# Side-chain recognition between a minibinder and THEM4

The target is the acyl-coenzyme A thioesterase THEM4 from Bacillales: MNKHLNELFKACIENATEEELEVLTSVLSGFQKKQKQINSSYIGGLLHMERTIHDEICELTVPLSPLLHNSLGIVHGGMTATVIDSAMGTLANSLLPDGFSAVTTQLNIHYLSIGNGEFLQCKAHIDHKGTKTMVISADVYRSDKKKIAQATGSFFIIKKKNQ

The starting minibinder is: MSKREKKLVRMAKIAFRLNGIDLTDDETVIAILKKAAEAAAESGDDDEDEDTEDGRFDYYTRGFFYILRLLAARR

Structure prediction before any mutation:
């Protein structure tokens, strides 16, 4: 570890609380998931995202921790939006041939209940797939199976450069 | 055990728990940290002084990050 990073690490843990140690450890663990290619993005690693695709449905699960909380100790609405966008994007890209990608052009979210519990699970399914666009819907559930959000998203299909 | 070393032991326990392993015994966690630090030293420079607080902390820190890499690869 270089000298500056070592000094920063010492400073971060010197007077850290139990919650701060839990958050820091989760962040470091998640960063290494990206380094080991267990997750394909840093955000995916940091949130400890686990995803599956089955029958054109993407299921994405994220464990809850203080990292994802707002100042009220409930899931930050922006974290729910990130989970939704990741699930929809994963599904959209899985439906495209090599050399194409989907990019988010619109995301509409209805927040129905507070986010709490042990994890969130997002389920995304395709509503429409055209030649240039897709529309995808998703629902987010708490670990007690209560729906906390519903969403629709629009995606534009692009051709990857150099592939 | 210094204040910083106790926090590293706590972080190691958290890392194991995040991966479904419940280790409550501090002496066991310290032994694992030492073995991980030794394994990490075989692949890099080792200039930590285990007889000072800063040297012991740096040694255990190397062990902690080695454990994180192993746990990340577990799946």
């Amino acid at each position: 570890m270089n000298k500056h990073l070592n000094e920063l690490f010492k400073a971060c843990i010197e007077n850290a609380t139990e919650e701060e140690l839990e958050v820091l450890t989760s962040v470091l663990s998640g960063f290494q998931k990206k380094q080991k290619q267990i997750n394909s993005s840093y955000i995916g690693g940091l949130l400890h995202m686990e995803r599956t695709i089955h029958d054109e449905i993407c299921e994405l699960t994220v464990p809850l921790s203080p990292l994802l909380h707002n100042s009220l100790g409930i899931v930050h609405g922006g974290m729910t939006a990130t989970v939704i966008d990741s699930a929809m994007g994963t599904l959209a890209n899985s439906l495209l041939p090599d050399g194409f990608s989907a990019v988010t052009t619109q995301l509409n979210i209805h927040y129905l209940s507070i986010g709490n519990g042990e994890f969130l699970q997002c389920k995304a399914h395709i509503d429409h797939k055209g030649t240039k666009t897709m529309v995808i819907s998703a629902d987010v559930y708490r670990s007690d199976k209560k729906k906390i959000a519903q969403a629709t998203g629009s995606f534009f299909i692009i051709k990857k450069k150099n592939q | 055990m210094s204040k910083r070393e106790k926090k590293l032991v706590r972080m190691a326990k958290i890392a194991f728990r995040l991966n479904g392993i419940d280790l409550t015994d501090d002496e066991t966690v310290i032994a694992i940290l030492k073995k991980a630090a030794e394994a990490a030293a075989e692949s890099g420079d080792d200039d930590e002084d285990e007889d000072t607080e800063d040297g012991r902390f740096d040694y255990y820190t190397r062990g902690f990050f080695y454990i994180l890499r192993l746990l990340a690869a577990r799946r």

Every structure and effect described here is a computed prediction, and none rests on a binding measurement.

## Helix 1 and the middle of helix 3

The first mutant combines K7Y and R10P in binder helix 1 and is predicted to bind far worse than the starting design, the initial template. In the template, K7 lies against target I13, E14 and L21 and hydrogen-bonds to the target backbone at A16, while R10 forms a salt bridge with target E18. The mutant cannot be placed reliably on the target. Tyrosine lacks lysine's flexible, charged arm, and proline both removes a charge and disrupts helices, so either could be responsible.

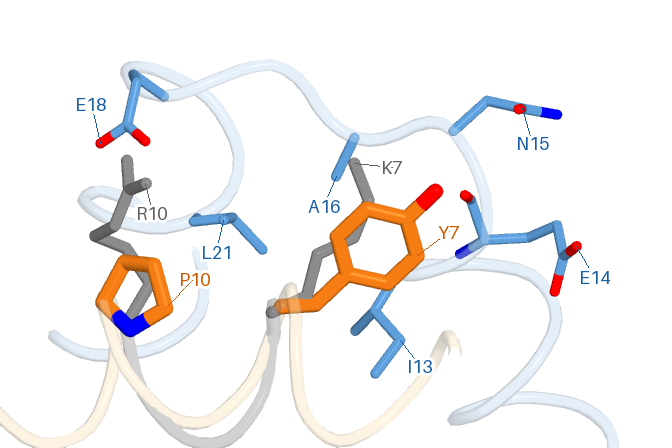
K7Y and R10P laid onto the template's pose near target I13, E14, A16, E18 and L21, with old side chains gray, new ones orange and target residues blue. The close-ups each come from a single predicted structure, whose polar contacts are dashed; the description keeps to bonds found in a majority of the models.

R10E with D58S is also expected to reduce affinity sharply, and no dependable complex emerges. Glutamate at binder position 10 would face the like charge of target E18. In helix 3, serine replaces an aspartate that hydrogen-bonds to target N6 and pairs with target K10. The charge reversal is a plausible cause, though it is not tested alone.

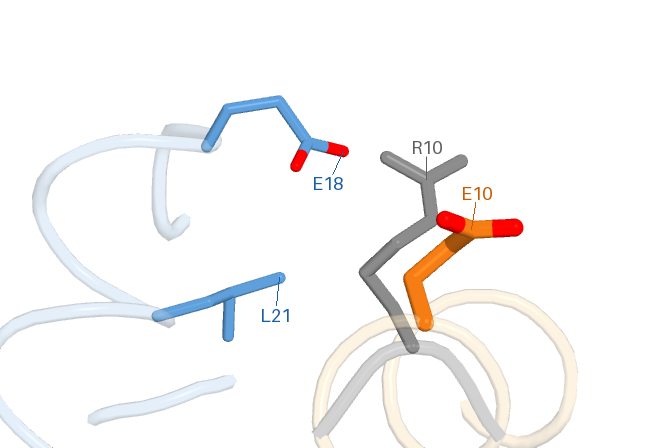
R10E laid onto the template's pose, with target E18 and L21.

T61S, in helix 3, is predicted to be tolerated. The binder's threonine rests against the ring of target F9, which serine, a methyl group smaller, only grazes. That methyl seems to contribute little, and the template keeps T61.

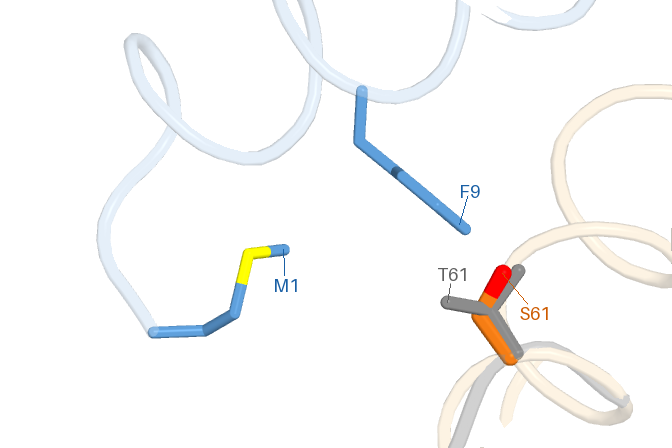
T61S beside target M1 and F9.

Pairing K7R with R10E is predicted to be severely damaging, and the binding mode is again uncertain. Arginine retains the charge of binder K7, but its broad tip may fit differently between target I13 and the backbone of A16. The recurrence of R10E suggests that the acidic target E18 needs a positive partner, without clearing K7R.

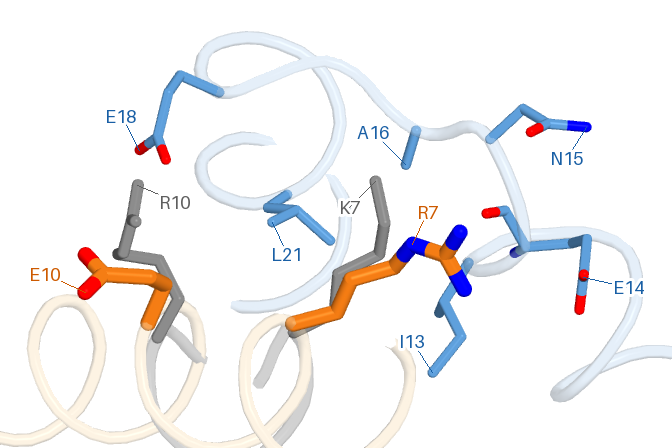
K7R and R10E laid onto the template's pose, with target I13, E14, A16, E18 and L21.

R62N leaves the modelled interface about as good as before. R62 in helix 3 has no lasting contact with the target, and asparagine merely brushes target M1. Binder K7 meanwhile trades its contact with target E14 for a hydrogen bond to the backbone of target I13. Position 62 appears peripheral, and the template is unchanged.

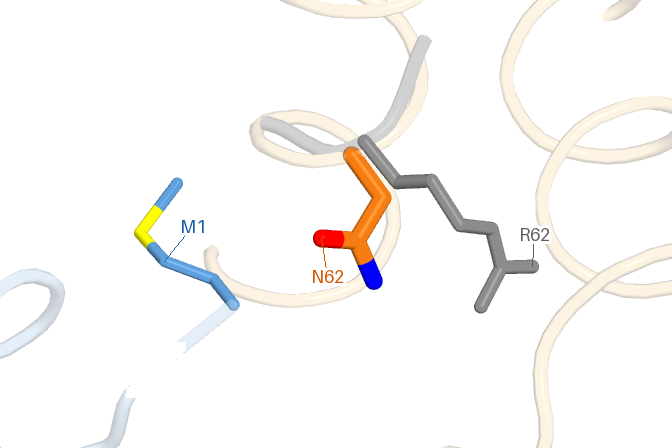
R62N near target M1.

K7T together with M11L is predicted to weaken binding greatly, leaving no trustworthy arrangement of the two chains. Binder M11 ordinarily reaches into a largely nonpolar patch of target F9, L21, L24 and T25. Leucine is also hydrophobic but shorter and branched, and threonine is probably too short for the hydrogen bond that K7 makes to target A16. Both sites may depend on reach.

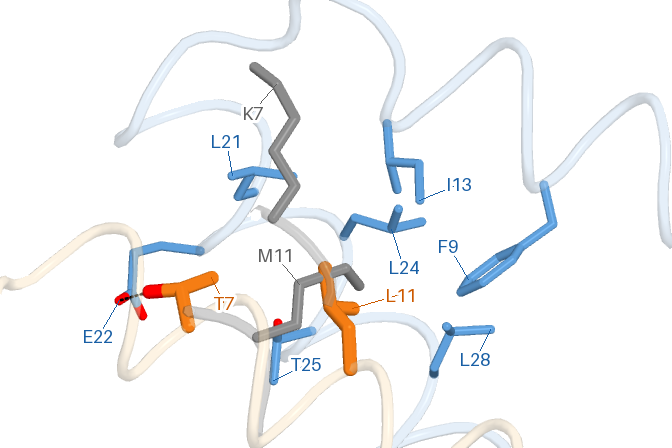
M11L and K7T with target F9, I13, L21, L24, T25 and L28.

## The aromatic residues of helix 3

With F65Y and R75H, the modelled interface deteriorates. Tyrosine keeps the contacts of binder F65 with target M1, F9 and L28. In the binder's tail, histidine settles against target I38, whereas arginine only skimmed target E50. A hydroxyl may be unwelcome among the nonpolar neighbours of position 65, but the contacts themselves do not explain the decline.

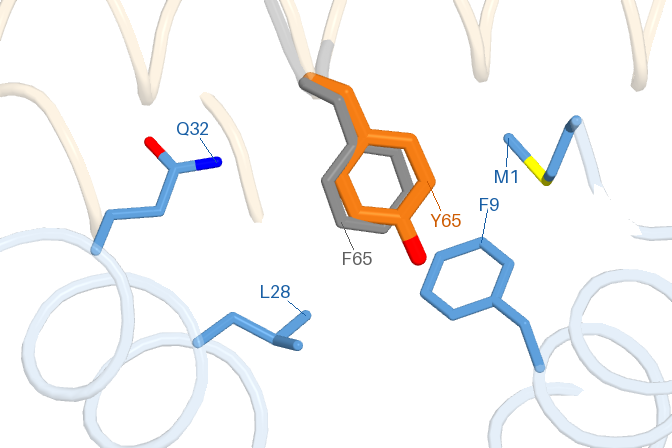
F65Y among target M1, F9, L28 and Q32.

D54E with F64Y is predicted to bind worse. Both helix 3 positions begin with marginal contacts and gain polar ones: E54 forms a salt bridge with target K10, and Y64 hydrogen-bonds to target T25. Elsewhere, binder R4 stops lying against target E14, and binder D58 loses its hydrogen bond to target N6. The new bonds may not repay these losses and the cost of stripping water from polar groups.

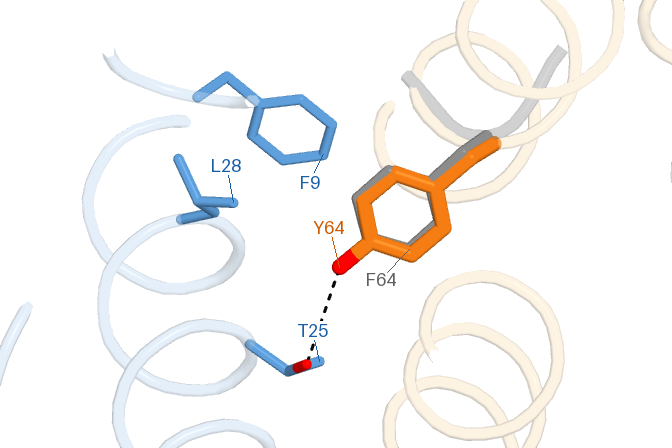
F64Y with target F9, T25 and L28.

## The edges of the interface and the connecting loop

L18M with E48A is expected to enhance affinity, and this mutant becomes the template. Methionine in helix 1 lies against target S26, just as leucine did, while loop position 48 makes no consistent contact with either side chain. The contacts therefore offer no explanation. A flexible methionine may fit more comfortably, or the acidic loop may benefit from one less charge.

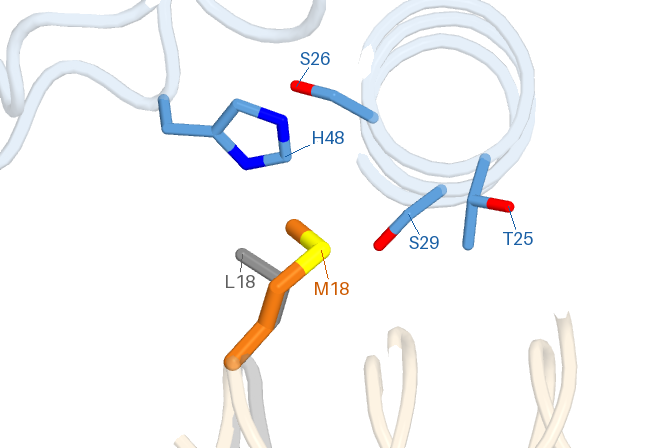
L18M near target T25, S26, S29 and H48.

L68A and R69F, in helix 3, are together predicted to be damaging. Binder L68 covers target L28, S29 and Q32, whereas alanine scarcely reaches Q32. Binder R69 touches target Q32 and hydrogen-bonds to it through the backbone; phenylalanine loses these contacts and leans on target K36. Lost leucine packing and the missing hydrogen bond are both credible causes.

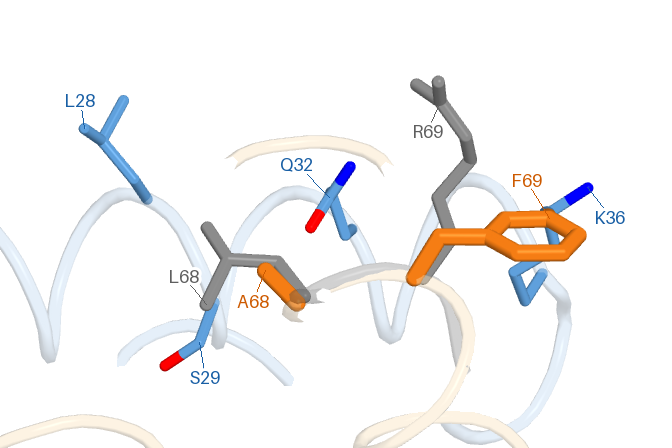
R69F and L68A with target L28, S29, Q32 and K36.

R4L with D47P is predicted to strengthen binding, and both mutations join the template. R4, in helix 1, forms a salt bridge with target E14 but also sits close to the positive target K10. Leucine gives up the bridge, removes the repulsion and nestles against target K10, I13 and E14, whose carbon atoms offer a nonpolar surface. The gain comes although binder D58 loses its salt bridge to target K10 and binder L68 its contact with target Q32. Loop position 47 stays clear of the target, so leucine is the more evident explanation, but proline could help by stiffening the loop.

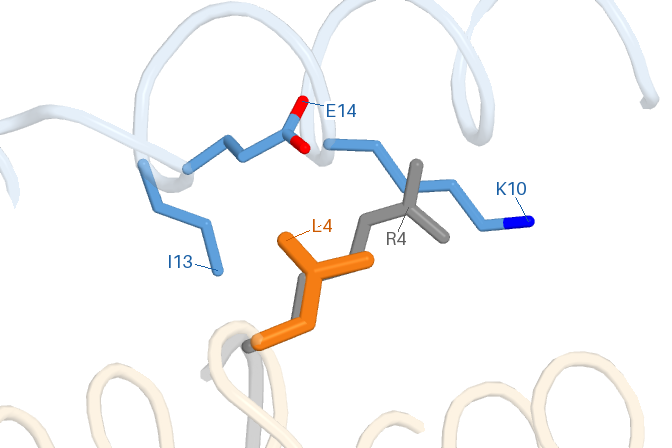
R4L against target K10, I13 and E14.

R69G is predicted to be advantageous and is carried forward. In the current template, the arginine lies against target K36, another positive residue. Glycine removes that contact and keeps the backbone hydrogen bond to target Q32, and the backbone of binder F65 now bonds to Q32 as well. Removing the side chain plausibly lets the helix sit better against this glutamine.

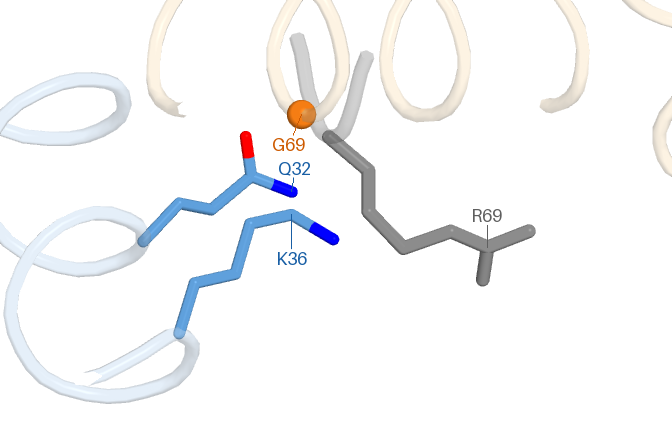
R69G beside target Q32 and K36.

## The hydrophobic face and its polar border

L8F with G63A is expected to reduce affinity greatly. In helix 1, phenylalanine extends the leucine's contact with target F9 to target I13, while position 63 in helix 3 remains out of contact. Other binder residues shift: K3 loses target E14 and its hydrogen bond to N15, and L4 loses target K10. New contacts from binder K7, M18 and F57 to target I13, T25 and N6, respectively, do not compensate. The larger ring may displace the start of helix 1, although alanine could also disturb the binder's own packing.

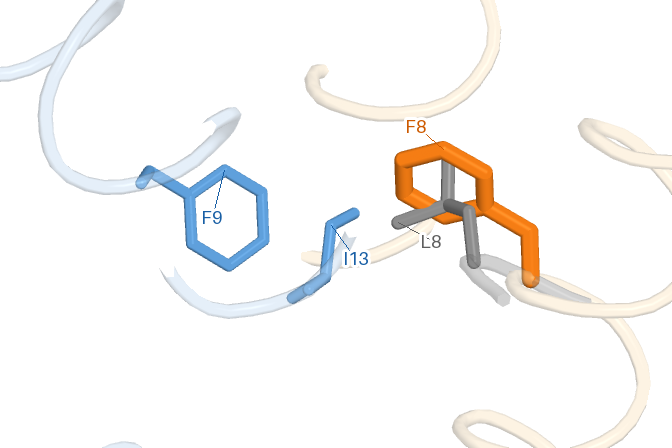
L8F with target F9 and I13.

G69D is predicted to weaken binding. Aspartate keeps the backbone hydrogen bond to target Q32 and adds a salt bridge to target K36, while binder L8 gains contact with target I13 and binder R75 pairs with target E50. However, binder F65 loses its backbone bond to Q32, and binder K7 slips off target E14. Since glycine outperforms both a positive and a negative residue, room near target Q32 seems to matter more than charge.

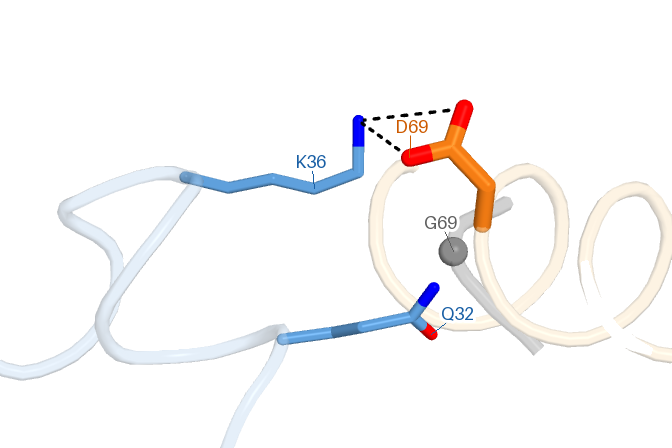
G69D with target Q32 and K36.

R75Q is predicted to be tolerated, with no gain over the template. Neither arginine nor glutamine at the binder's last position holds a persistent contact with the target, as might be expected of a mobile tail.

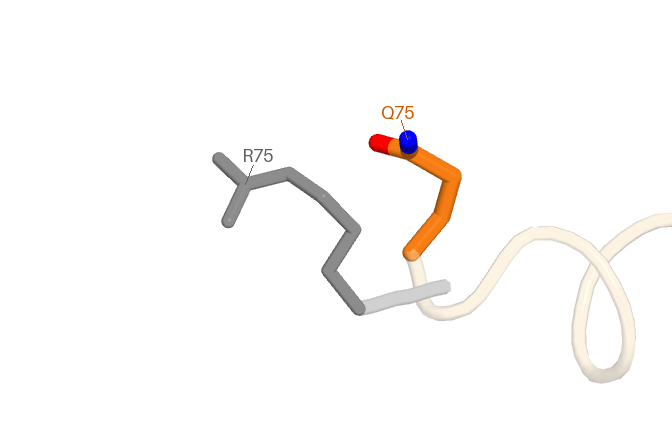
R75Q, with the template laid onto the mutant's pose and no target residue close enough to be drawn.

D58Q combined with R75Q is expected to leave affinity essentially unchanged. In the template's model, binder D58 hydrogen-bonds to target N6 and again pairs with target K10; glutamine retains only a glancing contact with N6. Binder Q75 now rests against target K33. The aspartate's bonds appear dispensable, perhaps because water competes for them, but the mutant is not adopted.

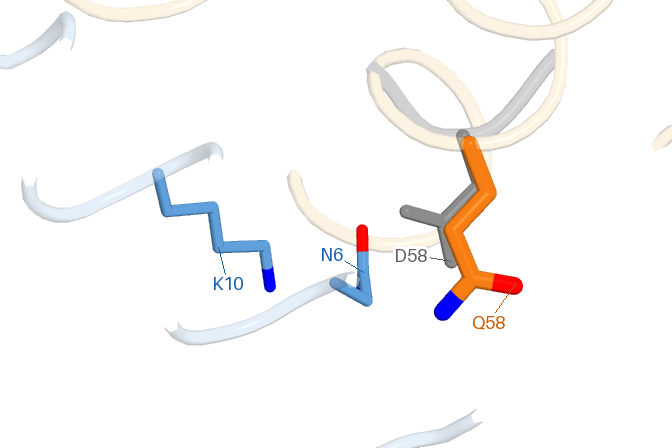
D58Q near target N6 and K10.

D58Q with F64L is likewise predicted to bind about as well as the template, which is retained. Binder Q58 again only brushes target N6, and position 64 exchanges a faint contact with target L28 for one with target F9. Binder K7 shifts from target E14 to L21, and binder L8 picks up target I13. Position 64 does not seem to require an aromatic ring.

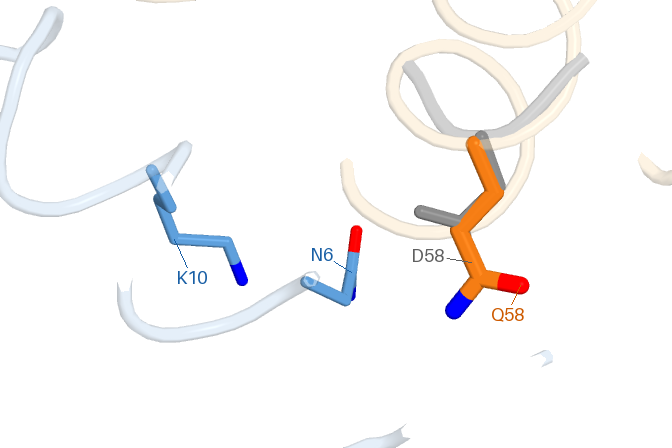
D58Q in the mutant that also carries F64L, with target N6 and K10.

With M11Y and M18N, the modelled interface deteriorates drastically, and no reliable complex is found. In the template, binder M11 fits among target F9, I13, L21, L24 and T25, and binder M18 lies against target S26. A rigid, hydroxyl-bearing tyrosine may not fit the first site, and asparagine makes the second shorter and polar. As with the earlier leucine at position 11, a second mutation prevents a firm attribution.

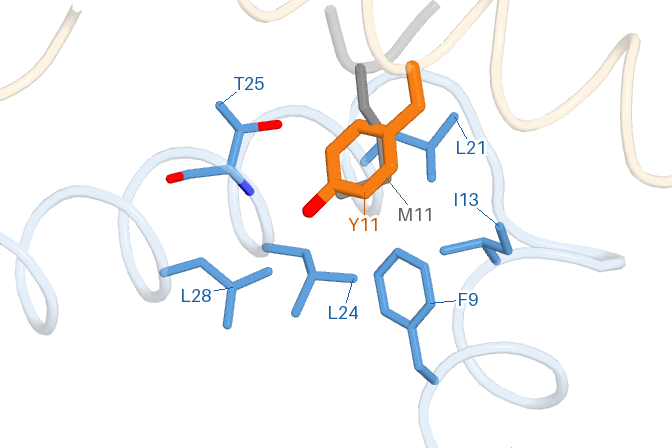
M11Y among target F9, I13, L21, L24, T25 and L28.

## What the THEM4 surface favors

The best design carries R4L, L18M, D47P, E48A and R69G. It is predicted to bind far better than the starting design, with a confidently modelled interface: MSKLEKKLVRMAKIAFRMNGIDLTDDETVIAILKKAAEAAAESGDDPADEDTEDGRFDYYTRGFFYILGLLAARR

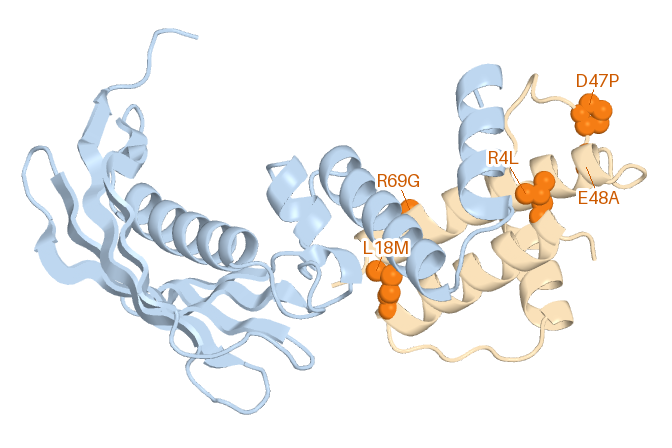
The final complex, with the target pale blue, the binder pale orange and side chains that differ from the start shown as orange spheres.

The predictions favor a nonpolar centre over target F9, I13, L21, L24 and L28. Binder M11 lies at its heart, surrounded by L8, I14, F57, F65 and L68, with L4 and M18 at the margins. Flexible methionine at 11, leucine at 8 and 68, and phenylalanine at 65 are the safest choices, although their replacements were all tested alongside other mutations.

Around this centre, the predictions favor long, positive binder side chains: K7 reaching the target backbone at A16, and R10 facing target E18. The untested K3 and R17 serve target N15 and E22. Near target K10, leucine at binder position 4 appears preferable to arginine, and glycine at 69 suits the backbone hydrogen bonds to target Q32. Binder positions 58, 61, 62, 64 and 75 accept at least some substitutions.

The changes to avoid, on these predictions, are an acid or proline at binder position 10, bulky rings at 8 or 11, and shortened side chains at 7 or 68. Added salt bridges and hydrogen bonds at the border are not favored when they come at the expense of existing contacts.